# Designing a minibinder for a bacterial desulfoferrodoxin ferrous iron-binding domain-containing protein

Target sequence: MKKFFLLVSSIFFLAATAFADPPHFIKASYSKNRQEMNIAVEHMVNDPSKHFVKEVILSRGGEVIAKKEFDFQTSRRQQTMPPIKFAAQDGDEISVRAICNVKGEYETKISVKQIQKK

Starting binder: SALEDIERFRRLLQNYNGNDDNEELDELLRRMQRDQHERAERRRQRQGSQQQQALDDLLDEMQDELIDEFFERAQQNQ

Structure prediction before any mutation:
């Protein structure tokens, strides 16, 4: 067995370990007129088919109000999704939790705001 | 086409302040997200030429930037 082949194998082993970055940030905006929330989860990945946000969970007061599941990510930078419909009132706080399929999660709270019309 | 939708969305964003619903902006956002999802599905299934994959990557980057700007404008006024 050649000593050089063993060194190459060691380098390949280190390069084969995937780096898993957890979701970094959640962008969200709720529309009262449409009763829906737009959500995008920042999650930078090299291969969105293998490393992605697998689940986004919306809750209010500890009660789950919506769940979205994914088996790939829409881009290398973020997970996007169709708007999520649910009823909410001004002042409601919605917890949005994004879970990576490899490791980690990110959670934030979004306050529902009325459209500023006079 | 996807490029036409991106250009129209960008133009509508220039005046978007988050206070008012804009039906055309909302429809374009949904269409762009659907297109992005379809490109992601092609990528997952390894469909399309290398040229198609490069175009898909470019469109994703353009749409990701517009989606970022959409949320920035929506949050500044709400």
């Amino acid at each position: 067995m050649k000593k050089f082949f063993l060194l190459v194998s060691s380098i390949f082993f280190l390069a084969a370990t995937a780096f898993a970055d957890p979701p970094h940030f959640i962008k969200a905006s709720y529309s009262k007129n449409r009763q829906e929330m737009n959500i995008a989860v920042e999650h930078m990945v090299n291969d969105p088919s293998k490393h992605f946000v697998k689940e986004v969970i919306l809750s209010r007061g500890g009660e789950v109000i919506a769940k979205k599941e994914f088996d790939f990510q829409t881009s290398r930078r973020q997970q996007t999704m169709p708007p999520i419909k649910f009823a909410a009132q001004d002042g409601d706080e919605i917890s949005v939790r994004a879970i990576c399929n490899v490791k980690g999660e990110y959670e934030t709270k979004i306050s529902v705001k009325q459209i500023q019309k006079k | 086409s996807a490029l036409e939708d991106i250009e129209r969305f960008r133009r509508l964003l220039q005046n978007y302040n988050g206070n008012d619903d804009n039906e055309e902006l909302d429809e374009l956002l949904r269409r762009m997200q659907r297109d992005q999802h379809e490109r992601a599905e092609r990528r997952r299934q390894r469909q399309g030429s290398q040229q198609q994959q490069a175009l898909d990557d470019l469109l994703d980057e353009m749409q990701d930037e517009l989606i970022d700007e959409f949320f920035e404008r929506a949050q500044q006024n709400q």

All structures and outcomes here are computed by comparing predicted complexes, and none is measured.

## 1. D60N

What does D60N, in the binder's third helix, do to the starting design?

It is predicted to improve binding, and this becomes the working design. The swap removes a negative charge while keeping the side chain's size. Both residues only graze the target's T74 and S75, so the contacts leave the gain unexplained.

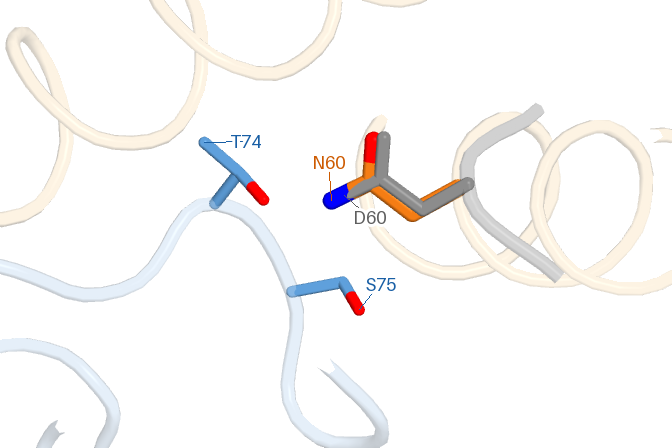
D60N beside the target's T74 and S75, with the old side chain in gray, the new one in orange and target residues in blue. The close-ups each come from a single predicted structure, whose polar contacts are dashed; the text counts only contacts that most of the models share.

## 2. A40I

How does the working design respond to A40I in helix 2?

It comes out behind in the prediction, so alanine stays. A40 nestles against the target's F72 and T74, whereas isoleucine meets P48, S49 and T74. The binder's E41 also loses F72, and its D21 loses hydrogen bonds to the target's S31 and N33. The branched side chain probably needs more room than this spot offers.

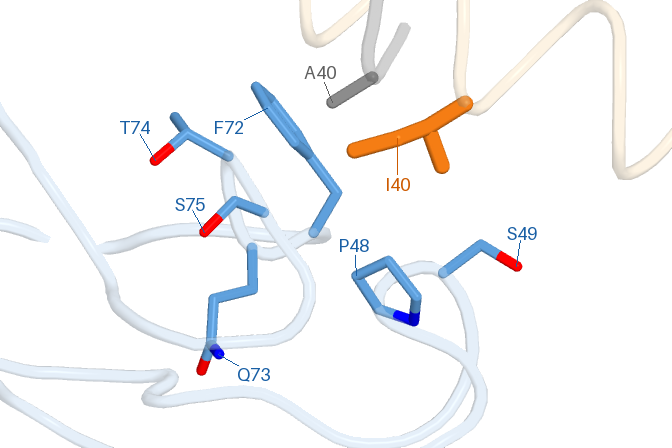
A40I with target residues P48, S49, F72 and T74.

## 3. H37E and Q75E

What happens when H37E and Q75E add an acid to each of helices 2 and 3?

The prediction hardly changes, and neither swap is kept. Glutamate at 37 rests against the target's F72, as histidine does. At 75, a hydrogen bond to the backbone of the target's A28 disappears. Elsewhere, the binder's D64 gains a salt bridge to the target's R77, while A40 loses the target's T74.

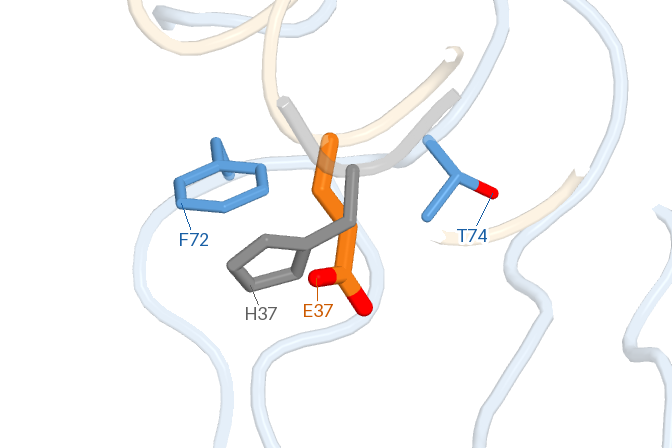
H37E near the target's F72 and T74.

## 4. E65R

Does reversing a charge in helix 3 with E65R matter?

The design comes out level in the prediction, and E65 stays. Either side chain merely brushes the target's R77, which may be why its charge counts for little. The binder's D64 loses its packing against that arginine without evident cost.

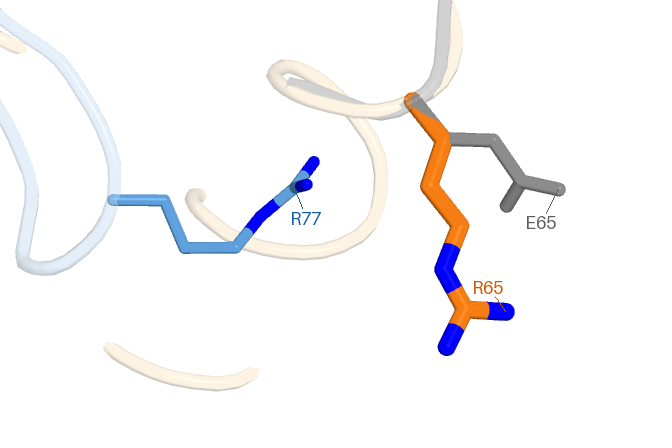
E65R beside the target's R77.

## 5. D26F

What follows from D26F in helix 2?

This swap is predicted to improve binding and joins the working design. Aspartate lies against the target's R34 and forms a salt bridge with it, while phenylalanine keeps only the packing. The binder's Q36 also trades packing on the target's T74 for a hydrogen bond to T80. The salt bridge appears dispensable, perhaps because pairing charges costs them favorable contact with water.

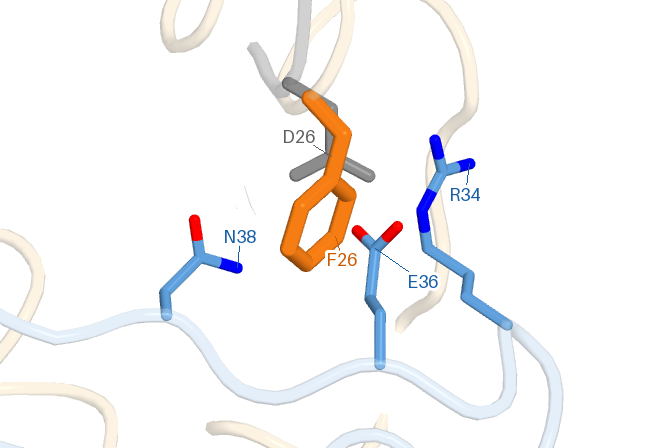
D26F with the target's R34, E36 and N38.

## 6. D57A

How does trimming a helix 3 side chain with D57A affect the design?

Predicted binding is essentially unchanged, so D57 remains. In the working design this aspartate has no lasting contact with the target, and alanine makes none either. A hydrogen bond appears between the binder's N60 and the backbone of the target's T74, without shifting the outcome.

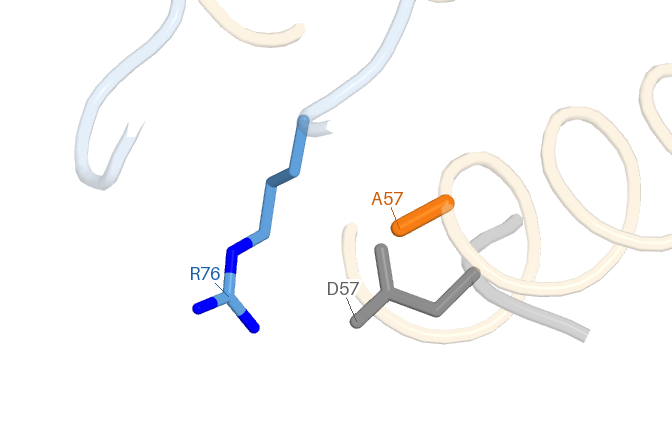
D57A near the target's R76.

## 7. Q33P and E72R

How does the binder fare with Q33P in helix 2 and E72R in helix 3?

It comes out ahead in the prediction, and both swaps carry forward. Q33 hydrogen-bonds to the backbone of the target's M81, whereas proline packs against T80, M81 and P82. Position 72 has no stable contact before or after. The binder's L29 now reaches the target's N38, and its R30 forms a salt bridge with E36 while nearing the like-charged K85.

Proline often disrupts helices, but its nonpolar ring may suit this patch. Because the swaps arrive together, neither can take the credit alone.

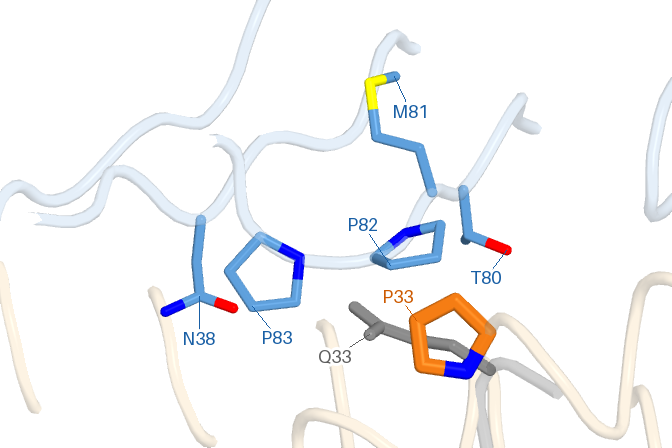
Q33P with target residues N38, T80, M81, P82 and P83.

## 8. A74K

What is the effect of A74K, late in helix 3?

The prediction is about the same, and alanine is retained. Lysine reaches far enough to pack against the target's S29, which alanine only skims. Meanwhile, the binder's D21 replaces D20 in hydrogen-bonding to the target's N33, and R30 loses its salt bridge to the target's E36. The added contact brings no net benefit.

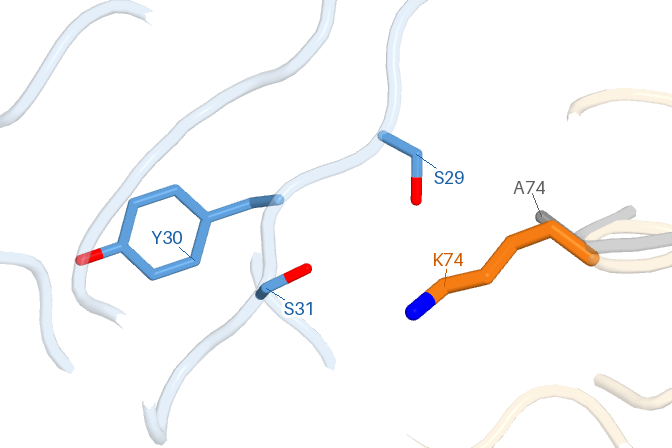
A74K beside the target's S29, Y30 and S31.

## 9. E27M

Does E27M in helix 2 change anything?

It leaves predicted binding much as it is and is not adopted. Neither glutamate nor methionine holds a contact with the target. In the loop before this helix, the binder's D20 exchanges a hydrogen bond to the target's N33 for one from its own backbone to R34.

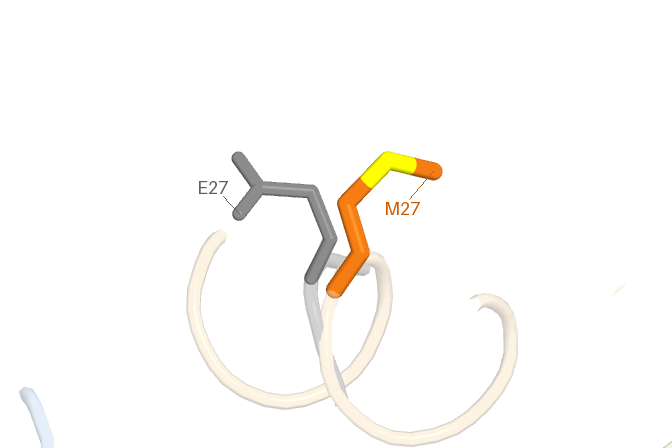
E27M, with no target residue close enough to draw.

## 10. I67Q

Where does I67Q, in helix 3, leave the design?

It falls far behind in the prediction, and I67 stays. Isoleucine packs against the target's T80. Glutamine touches both T74 and T80 and hydrogen-bonds to each, including the T74 backbone, but the binder now sits in a different pose. The nonpolar side chain likely helps seat the helix, and the new hydrogen bonds do not make up for its loss.

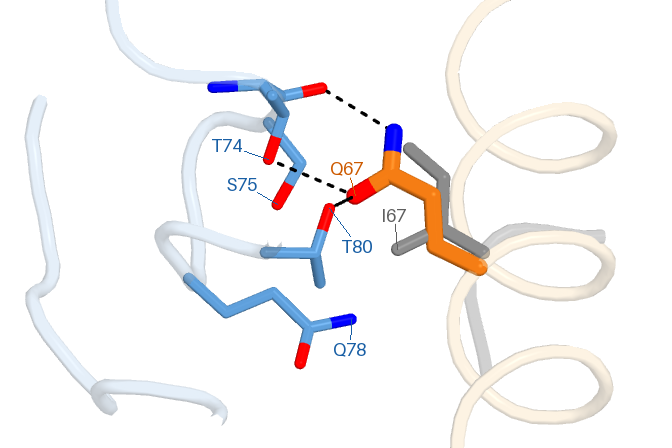
I67Q with the target's T74, S75, Q78 and T80, the old binder overlaid on the new pose.

## 11. E27L

What about E27L in helix 2?

This design ties with the working design in the prediction, so glutamate remains. Like glutamate and methionine, leucine finds no steady partner on the target. Position 27 seems to lie outside the interface, where a hydrophobic side chain has nothing to cover.

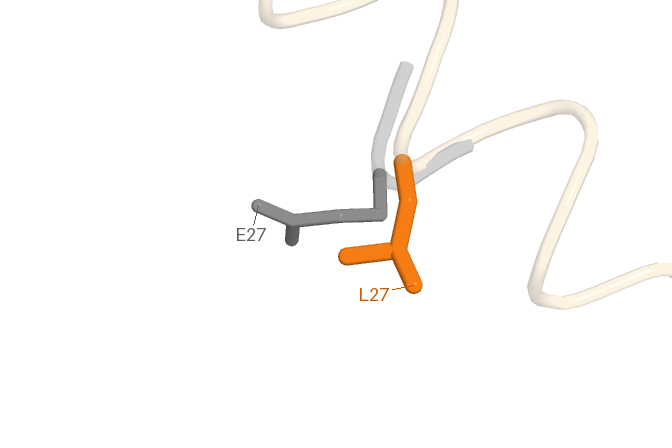
E27L, with no target residue near enough to show.

## 12. E65I and Q78N

What comes of pairing E65I in helix 3 with Q78N at the binder's tail?

The pair is predicted to impair binding and is dropped. Isoleucine loses glutamate's light touch on the target's R77. Asparagine grazes the target's Y30, S31, N33 and I115, where glutamine has no steady contact. The pose shifts, and the binder's R30 leaves the target's E36 and K85. These changes do not reveal which swap is responsible.

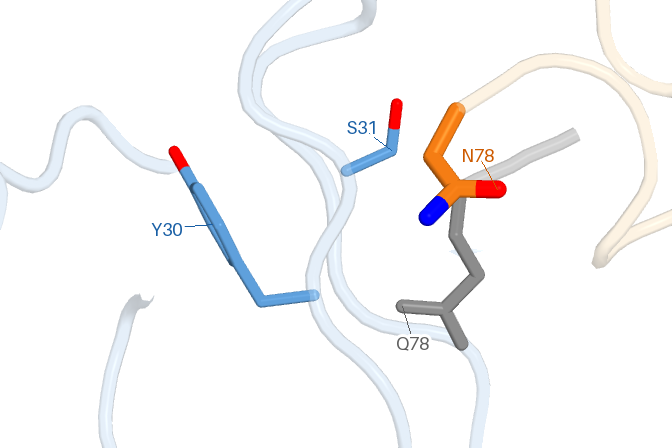
Q78N near the target's Y30 and S31, the old binder overlaid on the new pose.

## 13. H37E

How does H37E do on its own?

It makes little difference to the prediction, and histidine stays. Both side chains lie against the target's F72, so that contact apparently needs no ring. The binder's R44 gains a salt bridge to the target's D71, while L29 loses the target's N38 and R30 parts from its E36 and K85.

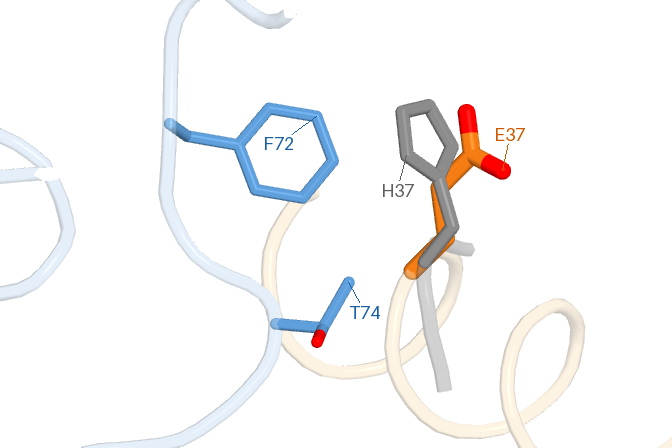
H37E beside the target's F72 and T74.

## 14. N60D

What happens when N60D undoes the first swap?

The design comes out roughly even in the prediction, and N60 is kept. Asparagine hydrogen-bonds to the backbone of the target's T74, while aspartate only brushes that residue. The binder's L29 and I67 also lose their packing on the target's N38 and T80, respectively. Asparagine's earlier advantage may therefore depend on the rest of the sequence.

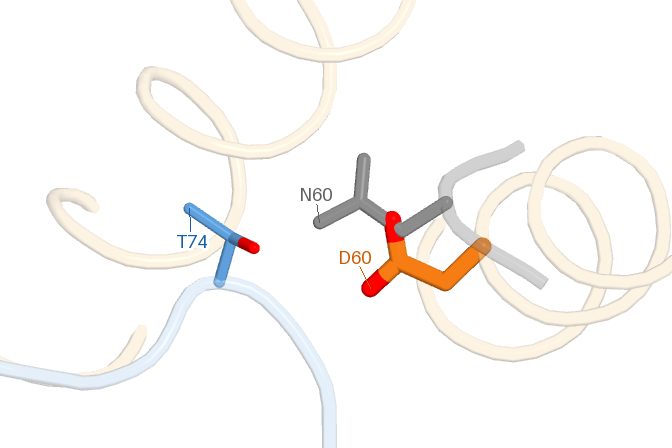
N60D next to the target's T74.

## 15. E23L

How does E23L, early in helix 2, play out?

Predicted binding holds steady, and the swap is set aside. Glutamate and leucine each make only glancing contact with the target's R34, probably too little for their chemistry to matter. The salt bridge from the binder's R30 to the target's E36 again disappears without a net penalty.

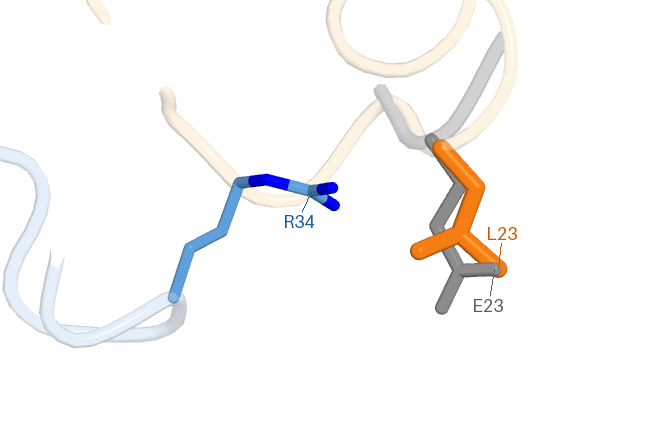
E23L near the target's R34.

## 16. F26N

What does F26N do in helix 2?

The prediction barely moves, so F26 remains. Asparagine packs against the target's R34 as phenylalanine does. The binder's F70 takes over from L29 at the target's N38, and E61 gains a salt bridge to the target's R76. Since a small neutral residue serves about as well, the gain from D26F may owe more to removing the acid than to adding the ring.

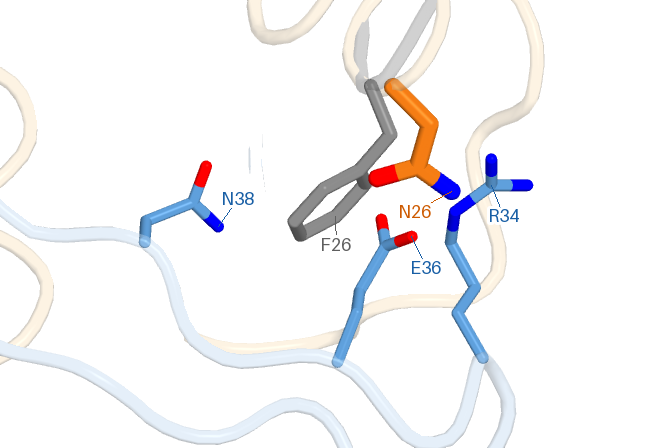
F26N with the target's R34, E36 and N38.

## 17. Q36Y

How does Q36Y in helix 2 compare with the working design?

It is predicted to impair binding, and glutamine stays. Q36 packs against the target's T74 and hydrogen-bonds to T80. Tyrosine covers T74, S75 and T80 but loses the hydrogen bond. The binder's A40 also comes away from the target's T74, and R30 from its E36 and K85. A slim polar side chain seems to fit these threonines better than a bulky ring.

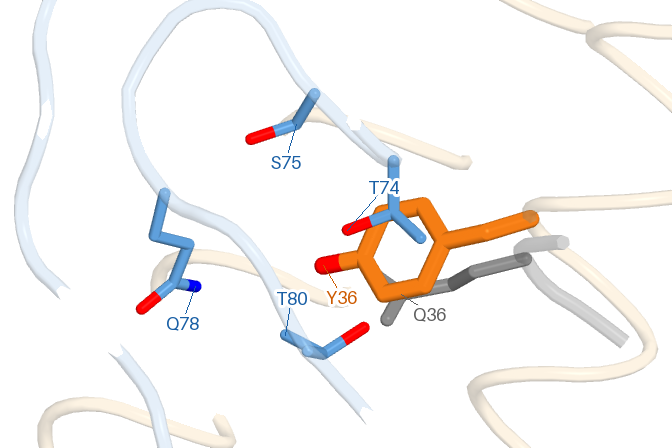
Q36Y among the target's T74, S75, Q78 and T80.

## 18. R30Y and A74M

What results from R30Y in helix 2 together with A74M in helix 3?

The design comes out far behind in the prediction, and both swaps are discarded. R30 bridges to the target's E36 and packs on P83, whereas tyrosine lies against T74, T80, M81 and P82. Methionine packs on the target's S29, which alanine just grazes. The pose shifts, and the binder's D20 loses its hold on the target's S31, K32 and N33.

Lysine at 74 is tolerated, which casts suspicion on R30Y, but neither swap is tested alone.

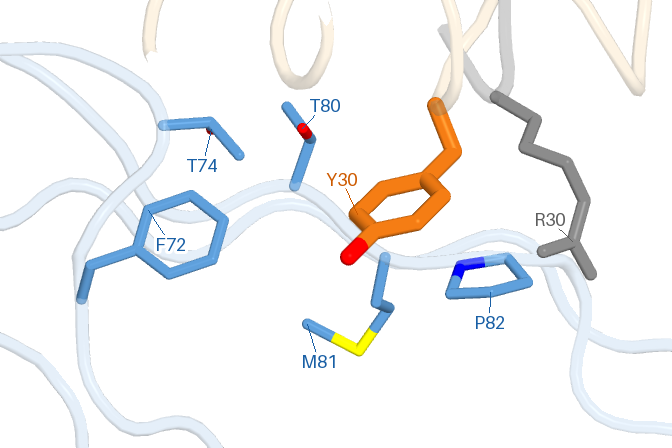
R30Y with the target's F72, T74, T80, M81 and P82, the old binder overlaid on the new pose.

## 19. D20N

What is the effect of D20N, in the loop before helix 2?

There is no clear change in predicted binding, and D20 is retained. Aspartate hydrogen-bonds to the target's S31 and N33 and to the backbone of K32 and N33, while asparagine keeps no steady contact. The binder's neighboring D21 gains a salt bridge to the target's R34, which may compensate.

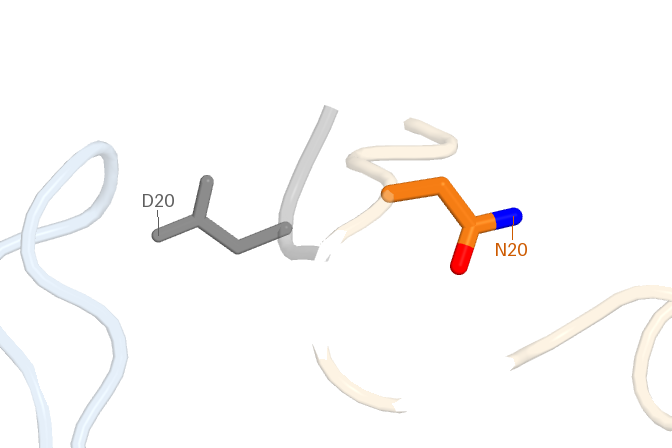
D20N, with the old binder overlaid on the new pose and no target residue close enough to draw.

## What the predictions favor

The best overall is design 7, carrying D26F, Q33P, D60N and E72R. It comes out far ahead of the starting design in the prediction, and its interface is modelled with confidence.

Final binder: SALEDIERFRRLLQNYNGNDDNEELFELLRRMPRDQHERAERRRQRQGSQQQQALDDLLNEMQDELIDEFFRRAQQNQ

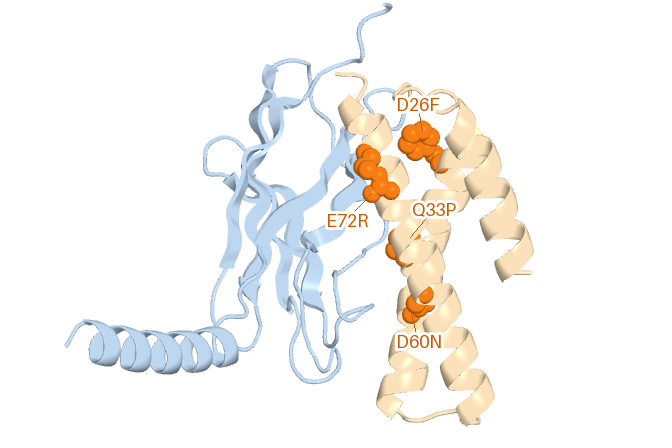
The final complex, with the target in pale blue, the binder in pale orange and side chains that differ from the start as orange spheres.

Along the binder's helix 2, the predictions favor a close fit to the target's F72, T74 and T80–P83. That means a small residue at 40, a slim hydrogen-bonding one at 36, and R30 left in place. Proline at 33 is favored in combination with R72. Beside the target's R34, position 26 does well with a neutral side chain, large or small.

On helix 3, they favor nonpolar I67 against the target's T80. The binder's F71 lies across the target's K27–S29 and N38–A40, while its D64 and D68 form salt bridges with the target's R77, and D68 also with K27. These three binder residues are never swapped, so their importance is inferred from contacts alone.

Binder positions 20, 23, 27, 37 and 57 tolerate the swaps tried, and the preference for asparagine at 60 fades in the later design. The predictions argue against bulk at 36 or 40, glutamine at 67, and the pairs R30Y with A74M and E65I with Q78N. Against this target, extra contacts tend not to pay when they displace the binder from its pose.